Mutating a minibinder against a DUF5655 protein

A phenylalanine stood out near the start of the target chain, an aromatic ring next to a leucine in a helical stretch dotted with acidic side chains. The site ran from there across more helix to several strands and a lysine-rich loop. The target was a DUF5655 domain-containing protein from Eubacteriales, possibly a single domain of it, and the binder was a helical miniprotein of 83 residues.

Target sequence: MDSDILFLWEGWPSALALYVQLEGRLLERYPGMQIRTTKTQVSFSNRYIFALASPPKRKKEDHLVVSFGLGYEKRSPRIFCAAEAARNRWTHHVAVRTPEELDAELFGWLDEAYAFSAAK

Starting binder: NLRLIIIRFLIRLARRASPEARERVVQMAYDFILNGNVPAEVEAAAERAAGEEEEEEEEAEEEEKVLSEFFSGEEADLLEQNQ

Modelled complex:
């Protein structure tokens, strides 16, 4: 991992700790996955980008945001925002505040997104 | 919270480090996050820096409240643009 990932999280040390756990779990779960870092987020891809990790929008908050794309709108109390960017292409956003929230439900959703992205 | 203080300090240290030292600092940050290991000298320096940082952040927080107003569009755009 290079310093660009570390610097992305400079204002959000708790989110960084959660990100490191998420990254390790994703690399173990998806061996062929590629990771790219921009100034605003980390993207995870197979054929296409299937998920993102980003800091929160507010400087005062310190949680991890995990985002993933599906062909339909998944509804859950954990999904605080969902948007249809194109017909049948929905982006979902989840706030992760504790290590326990990196759970089977979340990774099940990421599996769906991974499969959706791979089948495009 | 001492854990978060140390993490923040290590990120700032990595930003200021020479390219050669930066790799070590980044690795130190990961080792600390994963295993809790960090030299006592670094922990002490982080605590000292946090005292100074809290004073400056208090002033900045008053101004940042107005600028934090939008979300999600950029993340959604990246997912959509690459699909």
């Amino acid at each position: 991992m290079d310093s660009d990932i570390l610097f992305l999280w400079e204002g959000w040390p708790s989110a960084l700790a959660l990100y490191v756990q998420l990254e390790g779990r994703l690399l173990e779960r998806y061996p062929g996955m590629q990771i790219r870092t921009t100034k605003t987020q980390v993207s995870f891809s197979n054929r296409y980008i299937f998920a993102l990790a980003s800091p929160p929008k507010r400087k005062k908050e310190d949680h991890l945001v995990v985002s993933f794309g599906l062909g339909y709108e998944k509804r859950s109390p954990r999904i605080f925002c969902a948007a249809e960017a194109a017909r049948n292409r929905w982006t979902h956003h989840v706030a992760v505040r504790t290590p326990e929230e990196l759970d089977a439900e979340l990774f099940g959703w990421l599996d769906e997104a991974y499969a959706f992205s791979a089948a495009k | 919270n001492l854990r978060l203080i140390i993490i923040r300090f290590l990120i700032r240290l990595a930003r200021r480090a020479s390219p050669e030292a930066r790799e070590r600092v980044v690795q130190m940050a990961y080792d600390f996050i994963l295993n809790g290991n960090v030299p006592a000298e670094v922990e002490a320096a982080a605590e000292r820096a946090a005292g100074e940082e809290e004073e400056e952040e208090e002033e900045a927080e008053e101004e940042e409240k107005v600028l934090s107003e939008f979300f999600s569009g950029e993340e959604a755009d990246l997912l959509e643009q690459n699909q």

All structures and all changes in binding described here were computed, not measured. A script chose the mutations and applied them to the best binder so far, called the parent sequence. At first this was the starting binder, which could not be placed on the target with confidence.

The first mutant carried lysine in place of Arg24, in the binder's second helix, and its predicted affinity matched that of the parent sequence. One positive side chain replaced another, the binding mode remained uncertain, and the mutation was not kept.

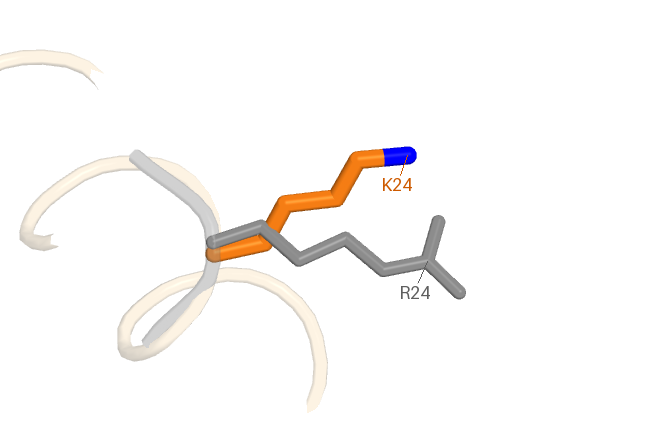
Lysine (orange) in place of binder Arg24 (gray), with no target residue, blue in these close-ups, near enough to be drawn. Throughout, dashed lines are the polar contacts of just the one model drawn; the text counts only contacts that most of the models share.

Alanine in place of Leu4, in the first helix, together with glutamate in place of the terminal Gln83, left the binder about equally potent in the predictions. Trimming a hydrophobic side chain and adding a negative charge produced no reliable complex, so the parent sequence stayed.

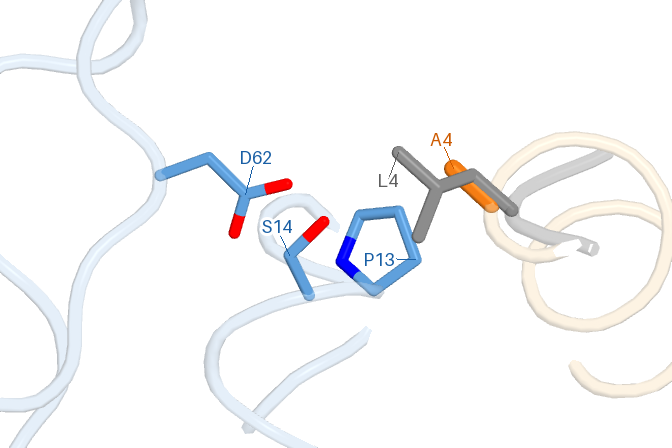
Alanine in place of binder Leu4, with target Pro13, Ser14 and Asp62.

Aspartate in place of Glu58, in a binder loop, and leucine in place of Phe71, in the fourth helix, were together neutral for predicted affinity. Each preserved its position's acidic or hydrophobic character. The binder still had no settled position, and neither was retained.

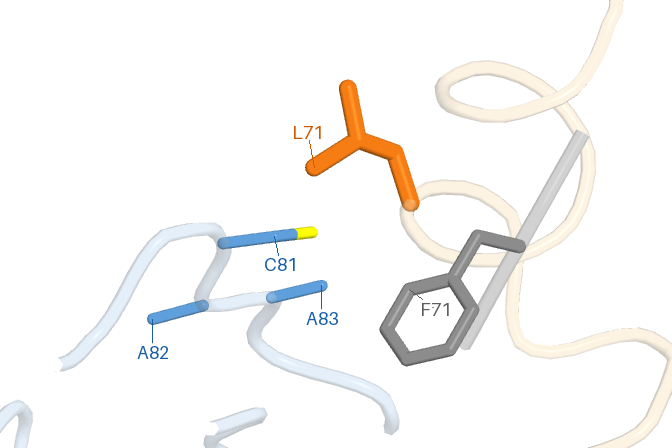
Leucine in place of binder Phe71, with the old binder laid onto the new pose beside target Cys81, Ala82 and Ala83.

When tyrosine was introduced in place of the binder's Arg24, modelled binding held steady. An aromatic ring did no more than lysine had to define an interface, and the arginine stayed.

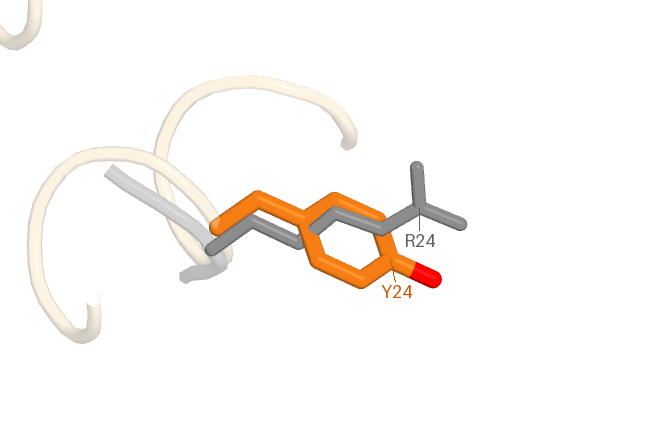
Tyrosine in place of binder Arg24, with no target residue close enough to show.

The next mutant had isoleucine in place of Leu79 and methionine in place of Glu80, and its computed affinity was level with the parent sequence. The binder's fourth helix became more hydrophobic, but no trustworthy contacts emerged and the pair was dropped.

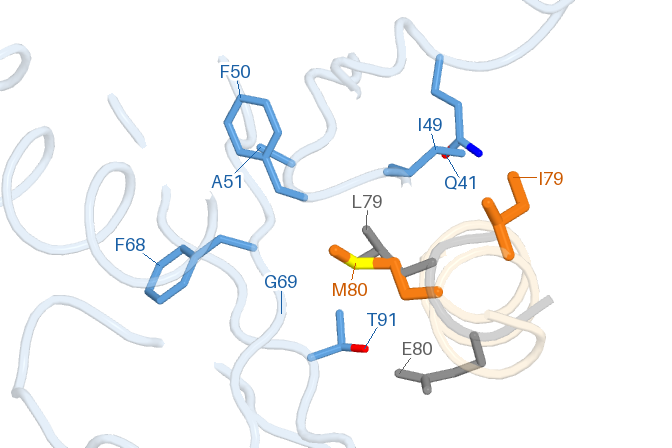
Isoleucine and methionine in place of binder Leu79 and Glu80, with target residues including Ile49, Phe50, Ala51 and Thr91.

Arginine in place of Gln27, in the second helix, was predicted to make the binder far more potent. The complex could now be modelled with confidence, although the arginine only grazed target Met1. A positive charge may have suited the target's acidic N-terminal stretch, which included Asp2 and Asp4, but Arg27 formed no salt bridge, and so slight a contact did not explain so large a gain. This mutant became the parent sequence.

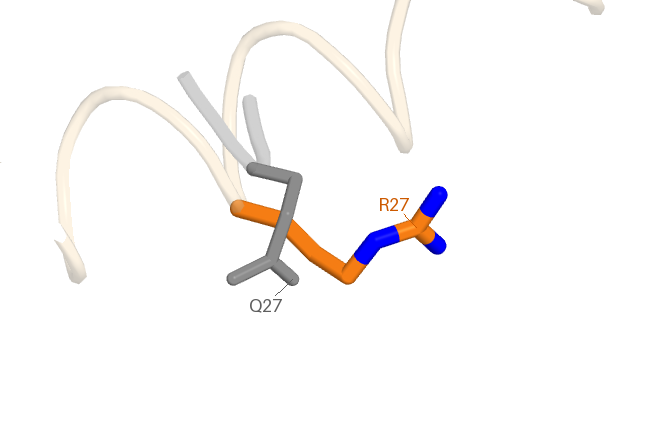
Arginine in place of binder Gln27, with no target residue within drawing distance.

Glutamate in place of both Lys65, in a binder loop, and Phe71, in the fourth helix, greatly enhanced predicted affinity. Neither old residue had held a steady contact. Glu65 now brushed target Arg58, while Glu71 found no lasting partner. The binder shifted, bringing its Glu62 against target Lys60, its Phe70 against target His93 and its Leu78 against target Ala51. Added negative charge plausibly suited the target's basic loop, though neither mutation could be credited alone. Both were carried forward.

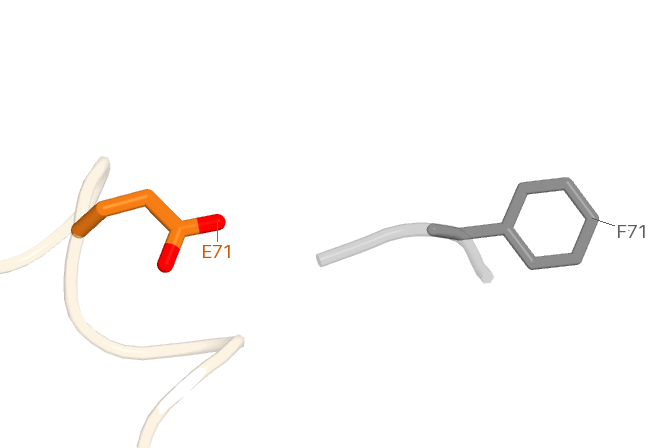
Glutamate in place of binder Phe71, with the old binder laid onto the new pose and no target residue near enough to draw.

When arginine was put in place of both Glu43 and Glu47, in the binder's third helix, predicted binding improved. Neither position touched the target steadily before or after. Elsewhere, binder Glu62 lost its packing against target Lys60, and binder Leu78 left target Ala51 and Phe68. The contacts therefore did not explain the gain, which may have come from easing repulsion within a very acidic binder. Both arginines joined the parent sequence.

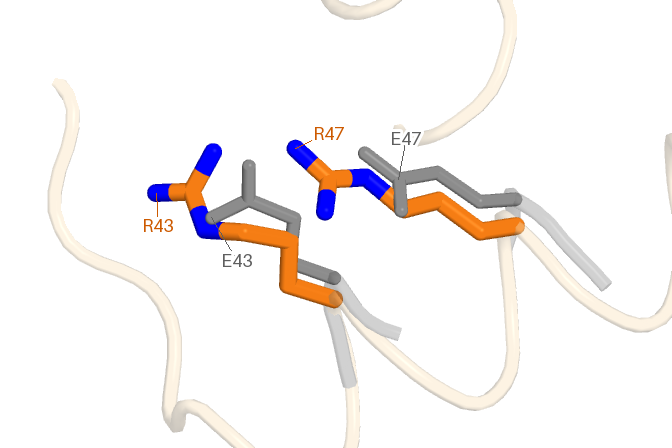
Arginines in place of binder Glu43 and Glu47, with no target residue close enough to appear.

With valine in place of Ile11, in the binder's first helix, computed affinity decreased. Isoleucine had lain against target Leu6, Glu10 and Leu16, whereas valine, one carbon smaller, no longer reached Leu16. The pose shifted too: binder Ala14 moved from target Leu6 to Phe7, binder Val26 lost target Ile5, and binder Tyr30 picked up target Leu6. The extra carbon probably helped fill this hydrophobic patch, and isoleucine was retained.

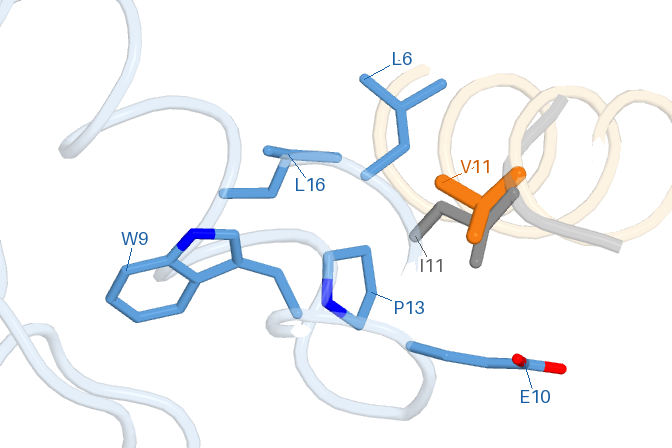
Valine in place of binder Ile11, with target Leu6, Trp9, Glu10, Pro13 and Leu16.

Proline in place of Glu53 was expected to leave the binder equally potent. The pose moved, but this loop position had no steady target contact with either side chain. The loop apparently tolerated proline's restricted backbone without profiting from it, and the parent sequence was unchanged.

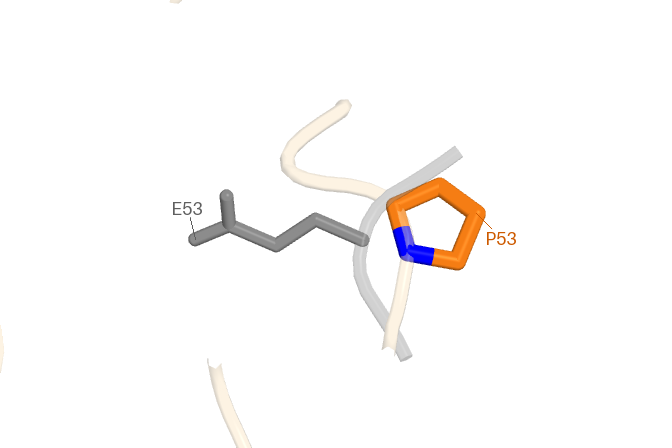
Proline in place of binder Glu53, with no target residue in drawing range.

Isoleucine in place of Ala14, in the binder's first helix, and glycine in place of Asp77, in its fourth, sharply reduced predicted affinity. Alanine had rested on target Leu6 and aspartate had hydrogen-bonded to target Gln41, but the mutant could no longer be placed reliably. A branched side chain may have crowded a close fit, while glycine removed a hydrogen-bonding group and may have loosened its helix. Either or both could have been responsible, and both were discarded.

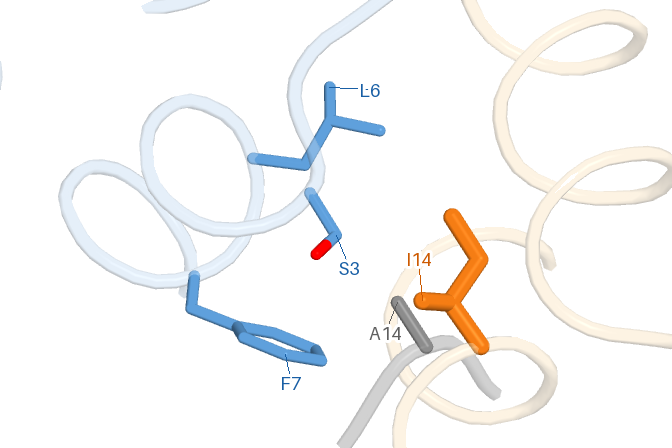
Isoleucine in place of binder Ala14, with target Ser3, Leu6 and Phe7.

When alanine was introduced in place of Asp31, in the binder's second helix, modelled binding declined steeply. Neither residue made steady contact with the target. Binder Ala14 nevertheless lost target Leu6 and binder Val26 lost target Ile5, while binder Tyr30 gained target Leu6. These small changes hardly accounted for the size of the drop. The aspartate, which stayed, may have supported the interface indirectly through its charge or through interactions within the binder.

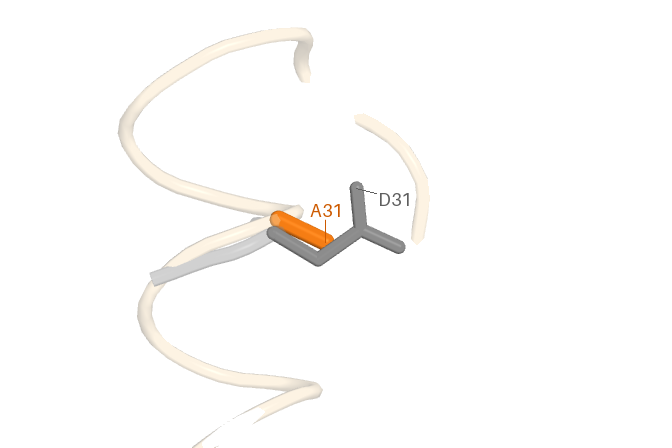
Alanine in place of binder Asp31, with no target residue near enough to show.

Another mutant combined valine in place of Ile11 with aspartate in place of Glu55, in a binder loop, and predicted affinity fell below that of the parent sequence. Position 55 had no lasting contact in either form. Valine again missed target Leu16, and binder Ala14 and Val26 again parted from target Leu6 and Ile5, respectively. The resemblance to the single mutant pointed to valine as the cause, and neither mutation was kept.

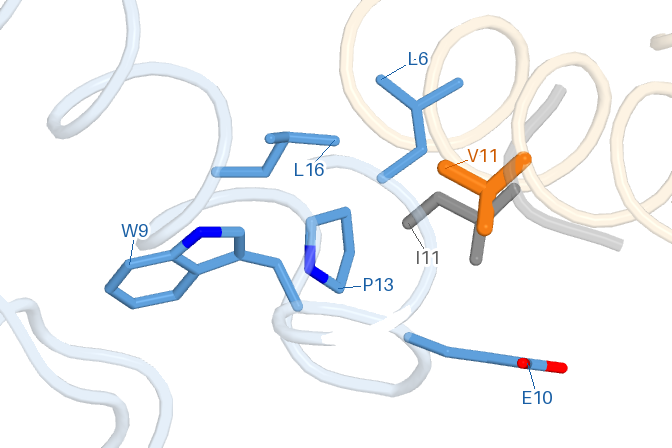
Valine in place of binder Ile11, shown among target Leu6, Trp9, Glu10, Pro13 and Leu16.

Proline in place of Arg8, paired with valine in place of Ile11 in the same helix, was predicted to render the binder less potent. Proline settled against target Pro13, which arginine had only skimmed. Binder Glu74 gained a salt bridge to target Lys57, binder Leu78 met target Phe50, and binder Ala14 traded target Leu6 for Phe7. However, valine still fell short of target Leu16, binder Leu4 lost target Ser14, and binder Val26 lost target Ile5. The new contacts evidently did not make up for the losses, and the pair was set aside.

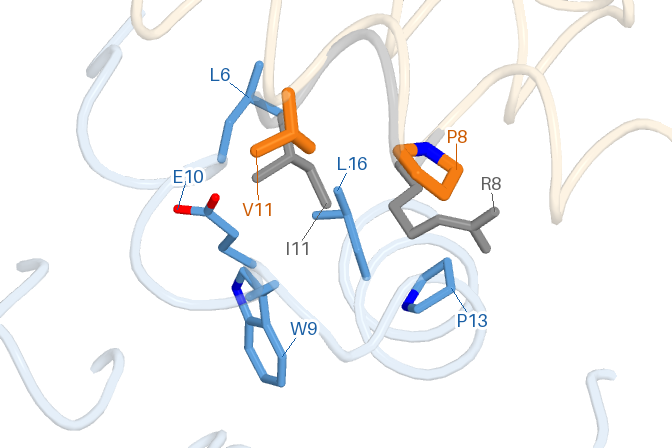
Proline and valine in place of binder Arg8 and Ile11, with target Leu6, Trp9, Glu10, Pro13 and Leu16.

Glutamate in place of Arg15, in the binder's first helix, and valine in place of Leu79, in its fourth, were jointly neutral for computed affinity. Arginine had lain against target Phe7 and formed a salt bridge with target Glu10. Glutamate kept the ring contact but pressed a like charge against Glu10. At position 79, packing moved from target Ala86 to Ala85. The salt bridge may have been worth little, as is common near solvent, or the valine may have offset its loss. The parent sequence stayed.

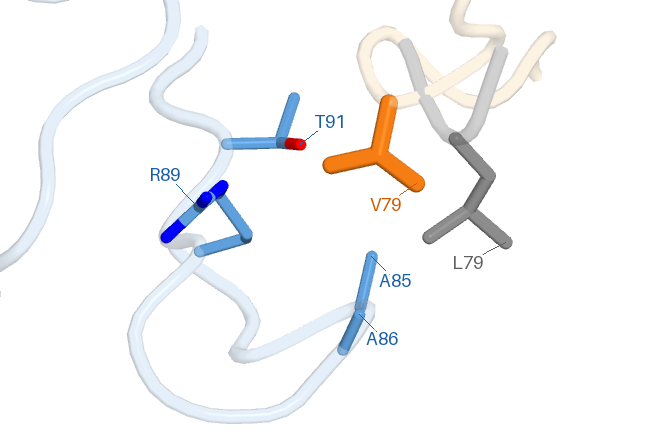
Valine in place of binder Leu79, with target Ala85, Ala86, Arg89 and Thr91.

When the binder received tyrosine in place of Val26, in the second helix, and tryptophan in place of Glu71, in the fourth, predicted binding declined severely. Valine had nestled among target Met1, Ser3, Ile5 and Leu6, while glutamate had lightly touched target Ala83. With the two large rings, no dependable binding mode remained. Crowding at the snug valine site seemed the likelier cause, but the mutations were not tested separately, and both were rejected.

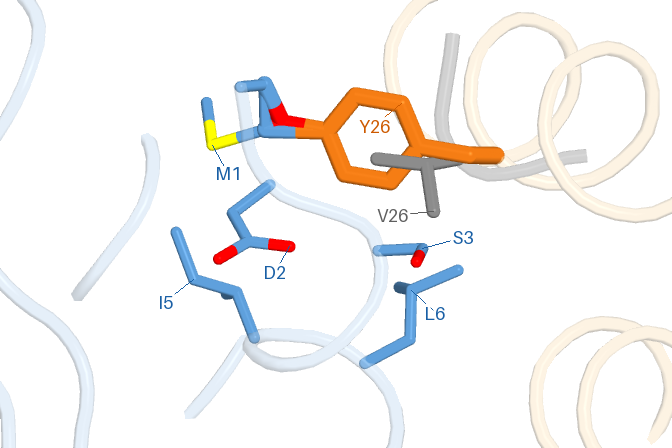
Tyrosine in place of binder Val26, with target Met1, Asp2, Ser3, Ile5 and Leu6.

With aspartate in place of Leu4, in the binder's first helix, modelled affinity decreased. Leucine had covered target Pro13 and Ser14. Aspartate still touched the proline and hydrogen-bonded to the serine, but its charge lay close to target Asp62. Binder Glu74 gained a salt bridge with target Lys57, while binder Ala14 and Val26 lost target Leu6 and Ile5, respectively. Repulsion and the loss of hydrophobic surface probably outweighed the new polar contacts, and leucine was kept.

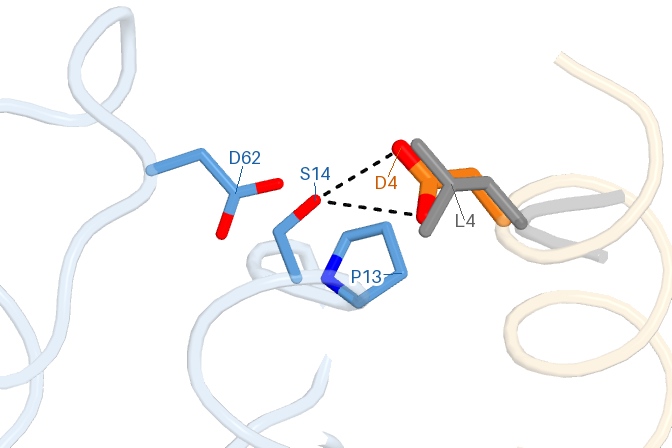
Aspartate in place of binder Leu4, with target Pro13, Ser14 and Asp62.

Tyrosine in place of Leu78, in the fourth helix, left the binder's predicted potency about the same. Leucine had fitted against target Ile49, Leu52 and Thr91, whereas tyrosine made only glancing contact with target Gln41 and Ile49. That lost packing had no clear cost, suggesting a forgiving part of the interface. The mutation was not adopted.

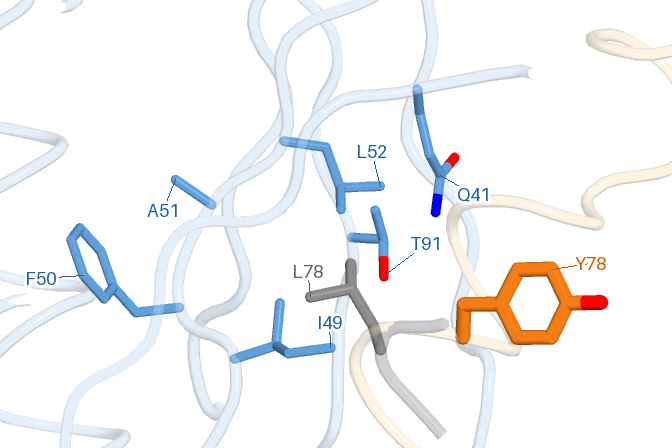
Tyrosine in place of binder Leu78, with target residues including Gln41, Ile49, Leu52 and Thr91.

Glutamine in place of Leu10, in the binder's first helix, was neutral with respect to predicted affinity. Both side chains only just reached target Leu6, so polarity probably mattered little at this edge position, and leucine remained.

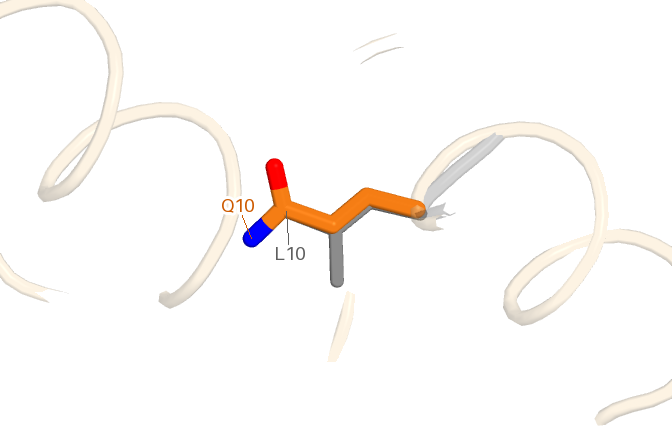
Glutamine in place of binder Leu10, with no target residue close enough to be drawn.

The best design overall carried arginine in place of Gln27, Glu43 and Glu47, and glutamate in place of Lys65 and Phe71. It was predicted to bind far better than the starting binder, through a confidently modelled interface.

Final binder: NLRLIIIRFLIRLARRASPEARERVVRMAYDFILNGNVPAEVRAAARRAAGEEEEEEEEAEEEEEVLSEFESGEEADLLEQNQ

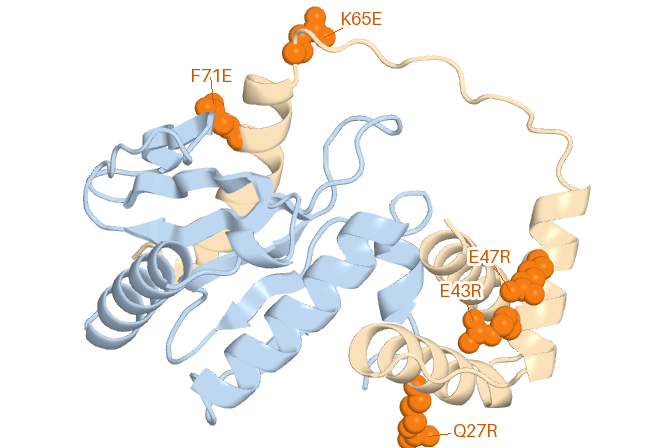
The whole final complex, with the target pale blue, the binder pale orange and the side chains that differ from the start as orange spheres.

The predictions favored a binder that covered the target's helices with closely fitted hydrophobic side chains. Binder Leu4 and Ile7 lay on target Pro13, binder Ile11, Ala14, Val26 and Ala29 gathered around target Leu6, and binder Tyr30, Ile33 and Leu34 covered target Val20. Polar contacts bordered this patch, with binder Arg22 and Arg15 pairing with target Asp4 and Glu10, and binder Tyr30 hydrogen-bonding to target Glu23. Across the strands and nearby loops, binder Phe70 met target Lys57, Val65 and His93, binder Asp77 hydrogen-bonded to target Gln41, and binder Leu78 and Leu79 added packing that appeared more tolerant of change.

The predictions also favored charges that made little or no direct contact: arginine at binder position 27, aspartate at 31, the arginine pair at 43 and 47, and the glutamate pair at 65 and 71. They disfavored shortening Ile11, putting an acid at position 4 and replacing Asp31 with alanine. Small side chains at positions 14 and 26 looked the safer choice, although bulk at each was tested only alongside a second mutation.